A lysine on one helix of human calsequestrin-2, the calcium-storage protein of heart muscle, is the most distinctive residue of this site. The starting binder, a nanobody, surrounds it with aromatic rings, pairs its charge with an aspartate and hydrogen-bonds to its backbone. All structures here are computed, and every verdict on binding is a prediction from a modeled interface rather than a measurement.

Target sequence: LNFPTYDGKDRVVSLSEKNFKQVLKKYDLLCLYYHEPVSSDKVTQKQFQLKEIVLELVAQVLEHKAIGFVMVDAKKEAKLAKKLGFDEEGSLYILKGDRTIEFDGEFAADVLVEFLLDLIEDPVEIISSKLEVQAFERIEDYIKLIGFFKSEDSEYYKAFEEAAEHFQPYIKFFATFDKGVAKKLSLKMNEVDFYEPFMDEPIAIPNKPYTEEELVEFVKEHQRPTLRRLRPEEMFETWEDDLNGIHIVAFAEKSDPDGYEFLEILKQVARDNTDNPDLSILWIDPDDFPLLVAYWEKTFKIDLFRPQIGVVNVTDADSVWMEIPDDDDLPTAEELEDWIEDVLSGKIN

Starting nanobody: QVQLQESGGGLVQAGGSLRLSCTTSGRTLSRYAFSWFRQAPGEEREFVGAISWSGGSTDYADSVKGRFTISRDNAKNTFYLQMNSLKTEDTAVYYCAASKYRYFDYTPSEYDYWGQGTQVTVSS

Structure prediction before any mutation:
């Protein structure tokens, strides 16, 4: 992503007792940095200044959108903080309508711009043509849902749209009102299909038609796919969603021929093992995390730009990595499955 | 769009205790900061206490501090005012109020939604 140079204009509002009511009432979408006190320590001051610059750049890029950017010093404005009641100092909160999102991703300008741009879009994308069906089908690395409804006025569409708002922008919701599109996708009226990443077939959500609550519950119960891509905009929340204190982690650089091939093998393993509730492989494309490559290479003692699969303990970051020699063929799906079975049984730890 | 209903008012002897409830209609309870106000005959509504949208922050009027406690149970869409060591000066109609802007404040004009009120009478 190419970003403009920060032009030096102050667009992020420091909230105080004098201005907070005006600012909070002005925007339907508000990005609020509830930051820890800035000490006189030069390291802490530099860290805050970098985050402030990130927010100012995001505000500059998005200045023509109706998005407010604010910060609150948790201690300097302690009386205001008391009124606001945010409880995680150092967190970025995004307020959209009825929703409060604690942003649990990388604090980087490109990540935040893309997140906010996705968040201001309609929560449901309408598909009405064969070209749009093809675009929908090409999306394989996201959880996505698609439903067929009579119209935007349908109570069942409205329930679907409300459910989509709960997961925006992390999960992709689509709808069609076109019978031709529905036939092409094998959707019946008021039916919703759930697509797990990388799988050949969707799951028709049972017991149509649905309330908002039923849809939200179904999606929450199915948010841990057998193979999932680690994304910068939710990386910390995803990392907290471990299975029995571990993550099975695979590095595959999609833009590299060996990484692409390894990812295709991982997809086959996932398809063949999607019924195993104890398996969820985190795929990390190192190109998504340029600022973390050096840290991960040092921590895990591996080369991230080669195919890698390992198990990581979430508490202490201890890890064990499968041996994949440089000059040999990539492991087969069967070799990966055998290694994964050893991990899940505790033979490798 | 949010409707508030107070309950639990009544007659109580000075020194006694009473618990007021404010029940809401709506699924977005967790976004609202809530406040209790009271109004004695011929007087303006007066701030009693508030609780933040997260429940992590509370504040109270000096006249009730140490005697009254506000809490919330988001699962039941209910907010509470526990009133202990009641005085005849606490006699008033008590109102539950909500702010959609995720902050509480001390003036009635800052609140978007109001209940109909519940009478609390403290006898000597």

Numbering is sequential along each chain and follows no antibody scheme. The lysine is target K83, held by Y103, F104, D105 and Y106 of the binder's CDR3. Nearby, binder R102 hydrogen-bonds along target G97 to T100. CDR2 follows the target backbone from K82 to G85, while in CDR1, R27 and R31 form salt bridges with target E213 and D98, respectively. Each design is made from, and compared with, the best so far, called the template.

## Design 1: CDR1 and CDR2

Due to R27F/T28K/G55K, the predicted interaction is severely undermined. Phenylalanine cannot keep the salt bridge from binder R27 to target E213, and the lysines replace residues with no steady target contact. The variant cannot be placed reliably on the target, so its contacts do not reveal which substitution is responsible. The starting nanobody remains the template.

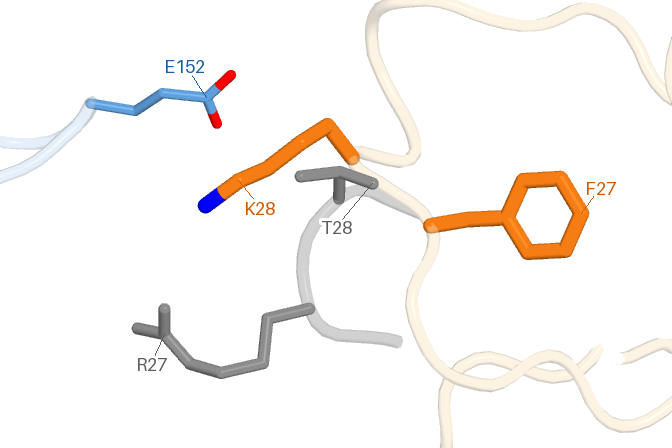
R27F/T28K near target E152, with the old binder laid onto the new pose, old side chains in gray, new ones in orange and the target in blue. Dashes in these pictures mark polar contacts in a single prediction; the description keeps to bonds found in a majority of the models.

## Design 2: the end of CDR2

Swapped into the template, T58E/D59Y greatly impairs modeled binding. Binder D59 lies against target K82 and pairs with its charge, whereas T58 only grazes that lysine. Tyrosine removes the charge, and a glutamate next door may be poorly placed to restore it. This is an inference, since no dependable bound arrangement emerges. Neither substitution is kept.

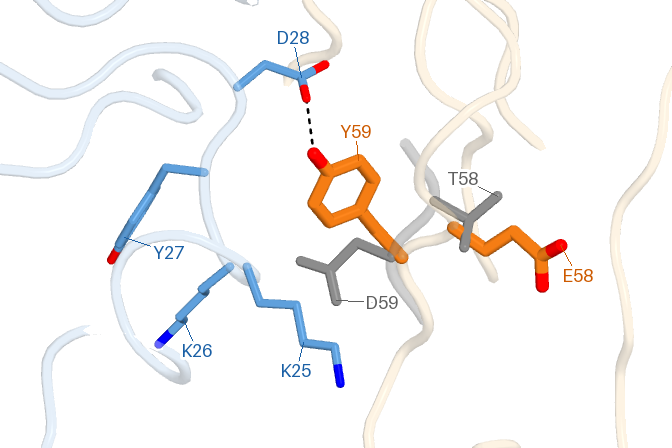
T58E/D59Y with target K25, K26, Y27 and D28, the old binder overlaid on the new pose.

## Design 3: an arginine and two serines

With R31K/S54T/S57H in place, predicted binding falls sharply. In the template, R31 pairs with target D98, and S54 and S57 hydrogen-bond to the backbone of target G85 and K82. Bonds to a backbone demand a close approach, which larger side chains may obstruct. The variant's placement is uncertain, however, and the three effects cannot be separated. The template stands.

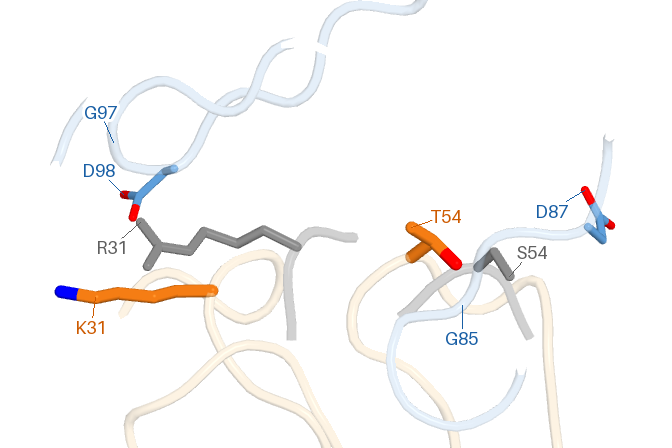
R31K/S54T with target G85, D87, G97 and D98.

## Design 4: CDR1 and the base of CDR3

By the model's reckoning, the R27F/T28K/A98R variant is a stronger binder than the template. F27 gives up the salt bridge to target E213, but K28 forms one with the adjacent E212, so CDR1 still offers a positive charge to this acidic helix. Binder R98, like the alanine before it, has no steady target contact. Elsewhere, binder Y32 gains a hydrogen bond to target D98, and binder E110 stops resting against target K21 while keeping its salt bridge.

Design 1 shares R27F/T28K, so the contrast points to harm from G55K, help from A98R, or both. Design 4 becomes the template.

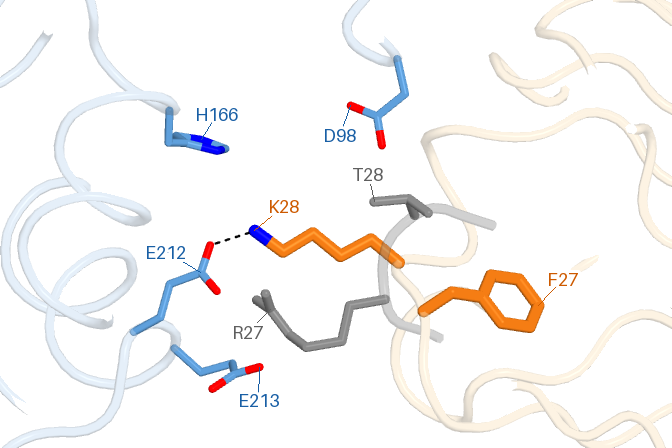
R27F/T28K with target D98, H166, E212 and E213.

## Design 5: positions 30 and 98

In this binder, S30D/R98A slightly reduces predicted binding. Neither position engages the target steadily before or after, so the contacts offer no explanation. Both substitutions make the binder more negative, which might matter against an acidic target. The pair is not carried forward.

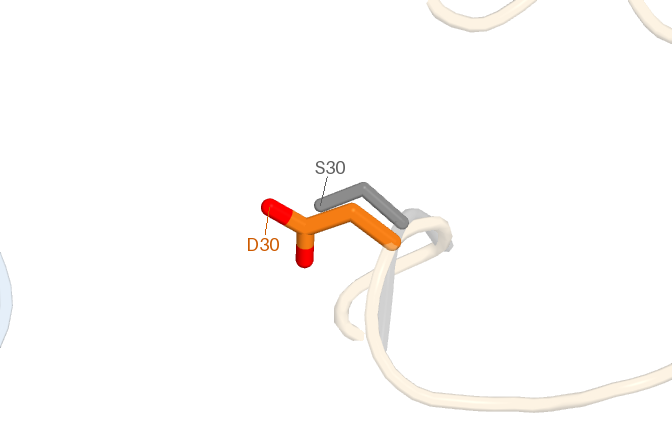
S30D, with no target residue close enough to be drawn.

## Design 6: all three loops

Due to Y32R/W53H/Y103Q/E110Y, the computed interaction is badly weakened, and no reliable complex is found. In the template, Y103 nestles among target F20, K21, L24, K83 and L84, and W53 bonds to the backbone of target L84 while lying against F86 and T100. Glutamine and histidine offer less nonpolar surface for such packing. The side chains that hydrogen-bond to target D98 (Y32) and pair with target K21 (E110) are also replaced. Any of these losses could contribute, and the template is unchanged.

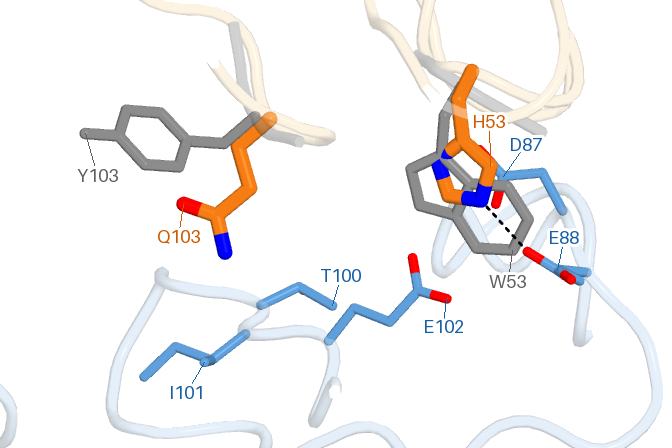
W53H/Y103Q with target D87, E88, T100, I101 and E102, the old binder overlaid on the new pose.

## Design 7: five substitutions

Swapped into the template, K28R/S30D/G56S/S57T/R98T boosts predicted binding. Where binder G56 only brushes target D87, serine settles against it and adds a hydrogen bond. T57 retains the bond to the backbone of target K82 and extends its packing to G85, as suits a residue that keeps serine's hydroxyl and adds a methyl group. R28 preserves the salt bridge with target E212, and binder positions 30 and 98 still lack steady contacts.

Binder Y32 now also leans on target D98, while binder Y101 leaves target K25. The closer fit of CDR2 is a plausible source of the gain, though no substitution is isolated. All five enter the template.

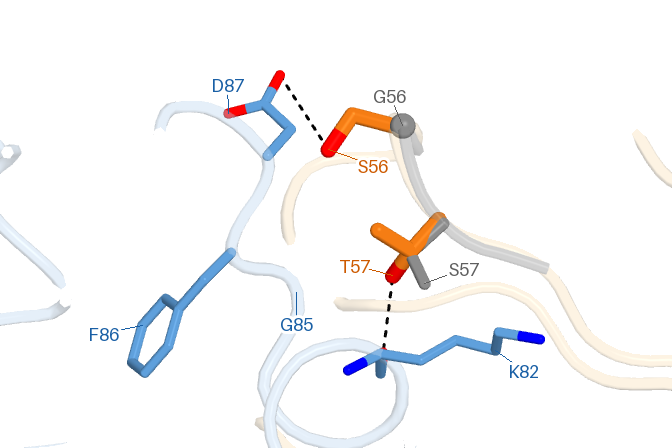
G56S/S57T with target K82, G85, F86 and D87.

## Design 8: two positions in CDR1

With R28K/S35G in place, modeled binding stays about level. K28 keeps the salt bridge to target E212 and adds one to E162, while position 35 has no steady contact in either form. Binder S56, Y101 and E110 pick up contacts with target G85, K25 and K21, respectively. These additions bring no clear predicted benefit, and design 7 remains the template.

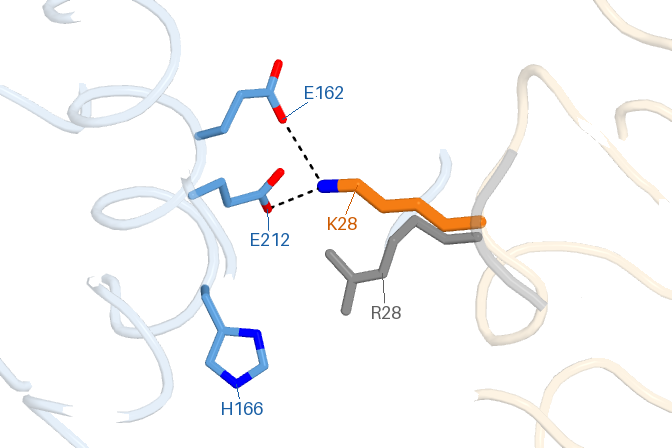
R28K with target E162, H166 and E212.

## Design 9: positions 28 and 101

By the model's reckoning, the R28K/Y101W variant is about as good a binder as the template. Lysine pairs with target E212 just as arginine does. The larger ring of W101 reaches target K25, which Y101 does not steadily touch in the template, but this contact appears to be worth little. Neither substitution is retained.

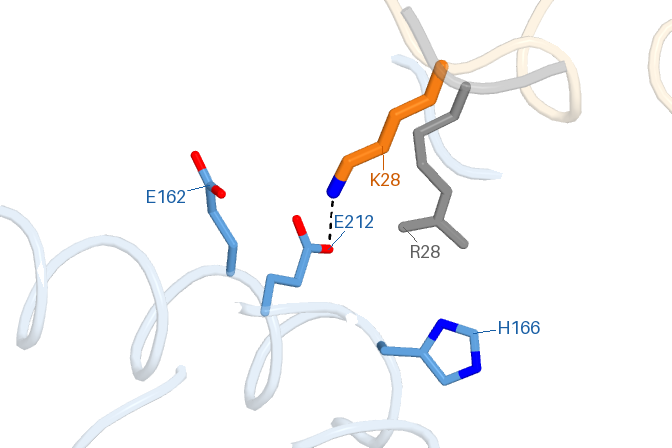
R28K beside target E162, H166 and E212.

## Design 10: positions 28, 98 and 100

In this binder, R28K/T98V/K100R slightly reduces computed binding. The bridge to target E212 persists, and binder positions 98 and 100 have no steady partner before or after. Binder W53 and Y101 gain packing against target F86 and K25, but binder R102 loses its hydrogen bond to the backbone of target R99. That indirect loss may outweigh the gains. The template stays as it is.

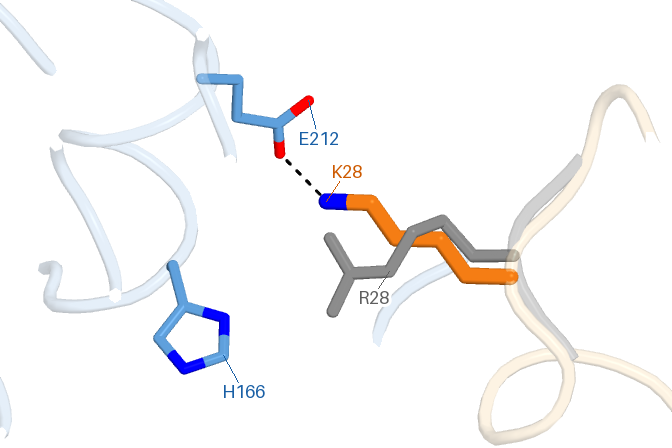
R28K with target H166 and E212.

## Design 11: positions 35 and 98

Due to S35G/T98K, the predicted interaction is slightly reinforced. The contacts do not explain this: neither position holds the target before or after, and binder D59 even loses its salt bridge to target K82. Added positive charge or a shift in loop support could be involved. The result also suggests that the loss of this bridge is not enough to account for design 2. Both substitutions join the template.

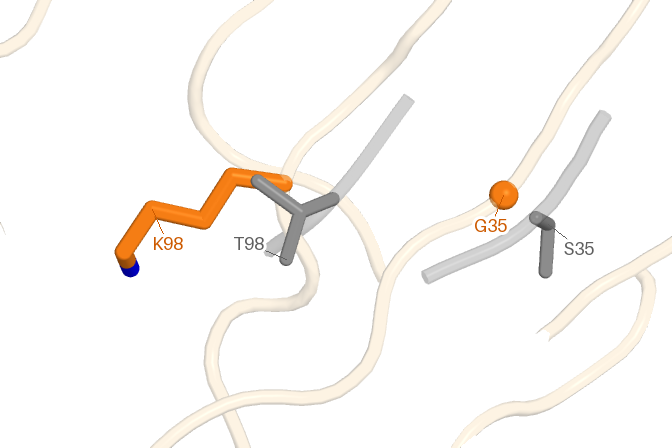
S35G/T98K, with no target residue near enough to be shown.

## Design 12: two arginines

Swapped into the template, R31W/R102E impairs modeled binding. W31 still lies against target D98 and R99 and reaches E165, but cannot form arginine's salt bridge with D98. Binder R102 rests on target L95 and hydrogen-bonds to T100 and the backbone of G97 and R99, whereas E102 merely skims the area. Glutamate is shorter, cannot donate hydrogen bonds and brings a negative charge near target D98, making it a likely cause, though it is not tested alone. New contacts from binder R28 to target E162 and E165 do not compensate, and the pair is dropped.

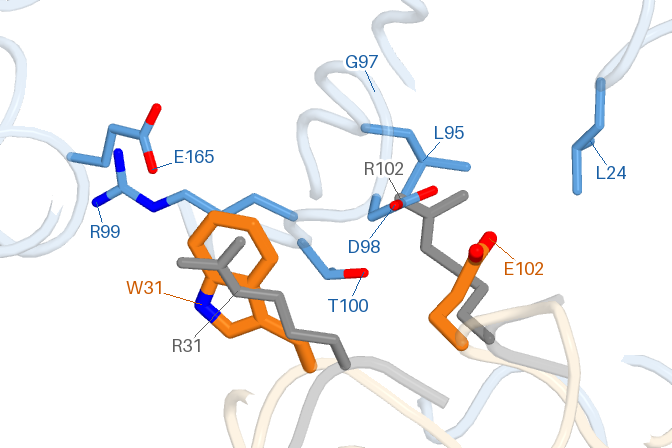
R31W/R102E with target L24, L95, G97, D98, R99, T100 and E165.

## Design 13: positions 31 and 53

With R31H/W53Y in place, predicted binding stays roughly level. H31 keeps the packing against target D98 and R99 without the salt bridge. Y53 stays against target T100 and trades the backbone bond to L84 for packing on that residue. Binder S56 takes over from S54 in bonding to target G85, giving up its bond to D87, and binder R28 gains contact with target E162.

The charge at position 31 thus seems dispensable, which adds to the suspicion of R102E in design 12. Design 11 remains the template.

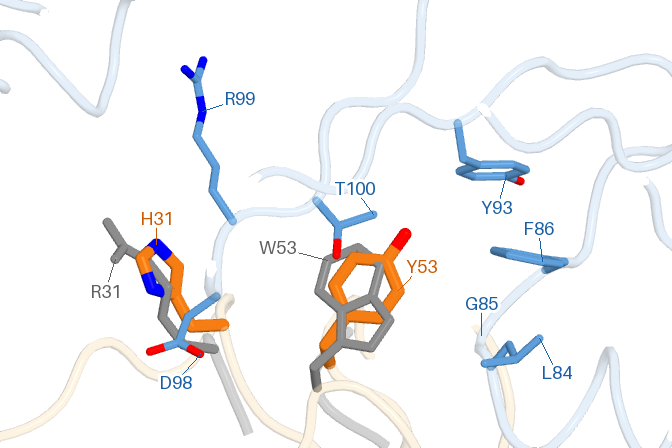
R31H/W53Y with target L84, G85, F86, D98, R99 and T100.

## Design 14: positions 28, 34 and 100

By the model's reckoning, the R28K/F34I/K100R variant binds about as well as the template. K28 maintains the bridge to target E212, binder positions 34 and 100 remain without steady contacts, and binder W53 gains packing against target G85. Since R28K/K100R also occurs in design 10, the slight loss there may stem from T98V, although the backgrounds differ. These substitutions are not adopted.

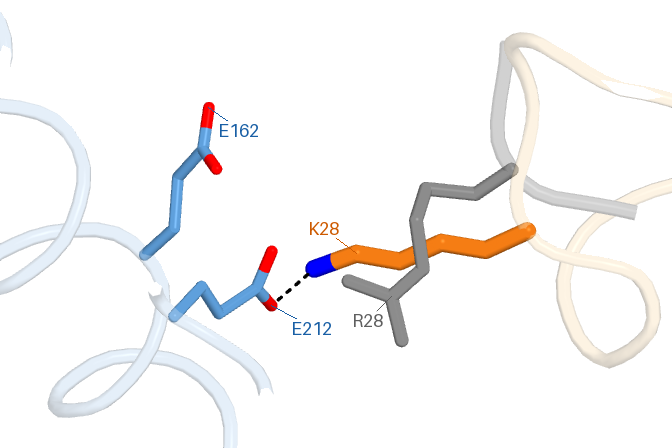
R28K with target E162 and E212.

## What the target asks of a binder

The best design overall is design 11, which carries R27F/T28R/S30D/S35G/G56S/S57T/A98K relative to the start. It is predicted to bind far better than the starting nanobody, and its interface is modeled with confidence.

Final nanobody: QVQLQESGGGLVQAGGSLRLSCTTSGFRLDRYAFGWFRQAPGEEREFVGAISWSGSTTDYADSVKGRFTISRDNAKNTFYLQMNSLKTEDTAVYYCAKSKYRYFDYTPSEYDYWGQGTQVTVSS

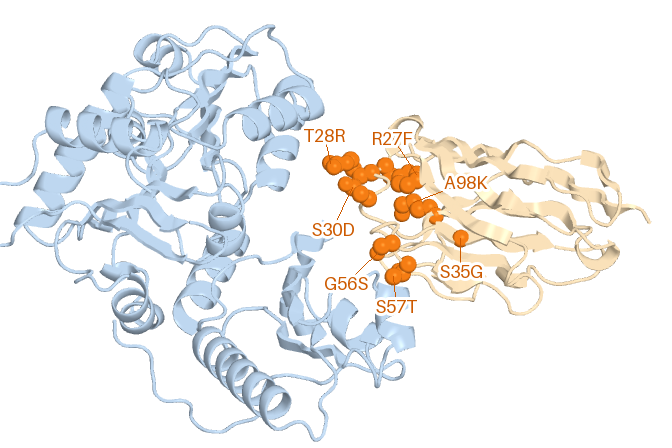
The whole final complex, with the target in pale blue, the binder in pale orange and the side chains that differ from the start as orange spheres.

The predictions favor keeping the CDR3 core: aromatic Y103, F104 and Y106 around target K83, acidic D105 and E110 facing the target's lysines, and a long hydrogen-bond donor, R102, along target G97 to T100. Much of this core is never varied, so its case rests mainly on modeled contacts.

In CDR2 they favor a large aromatic residue at position 53, either tryptophan or tyrosine, and small hydroxyl-bearing side chains at 54, 56 and 57 to follow target K82 to D87, with binder D59 resting on K82. In CDR1, arginine or lysine at 28 suits target E212, while arginine or histidine at 31 and tyrosine at 32 cover target D98. Lysine at binder position 98 accompanies a slight predicted gain without any steady contact.

The predictions disfavor combinations that put an acid at binder position 102, shrink the aromatic side chains at 53 and 103, or bring bulky residues to 55, 57 or 59. Each of these is seen only alongside other substitutions, so none is established as harmful by itself.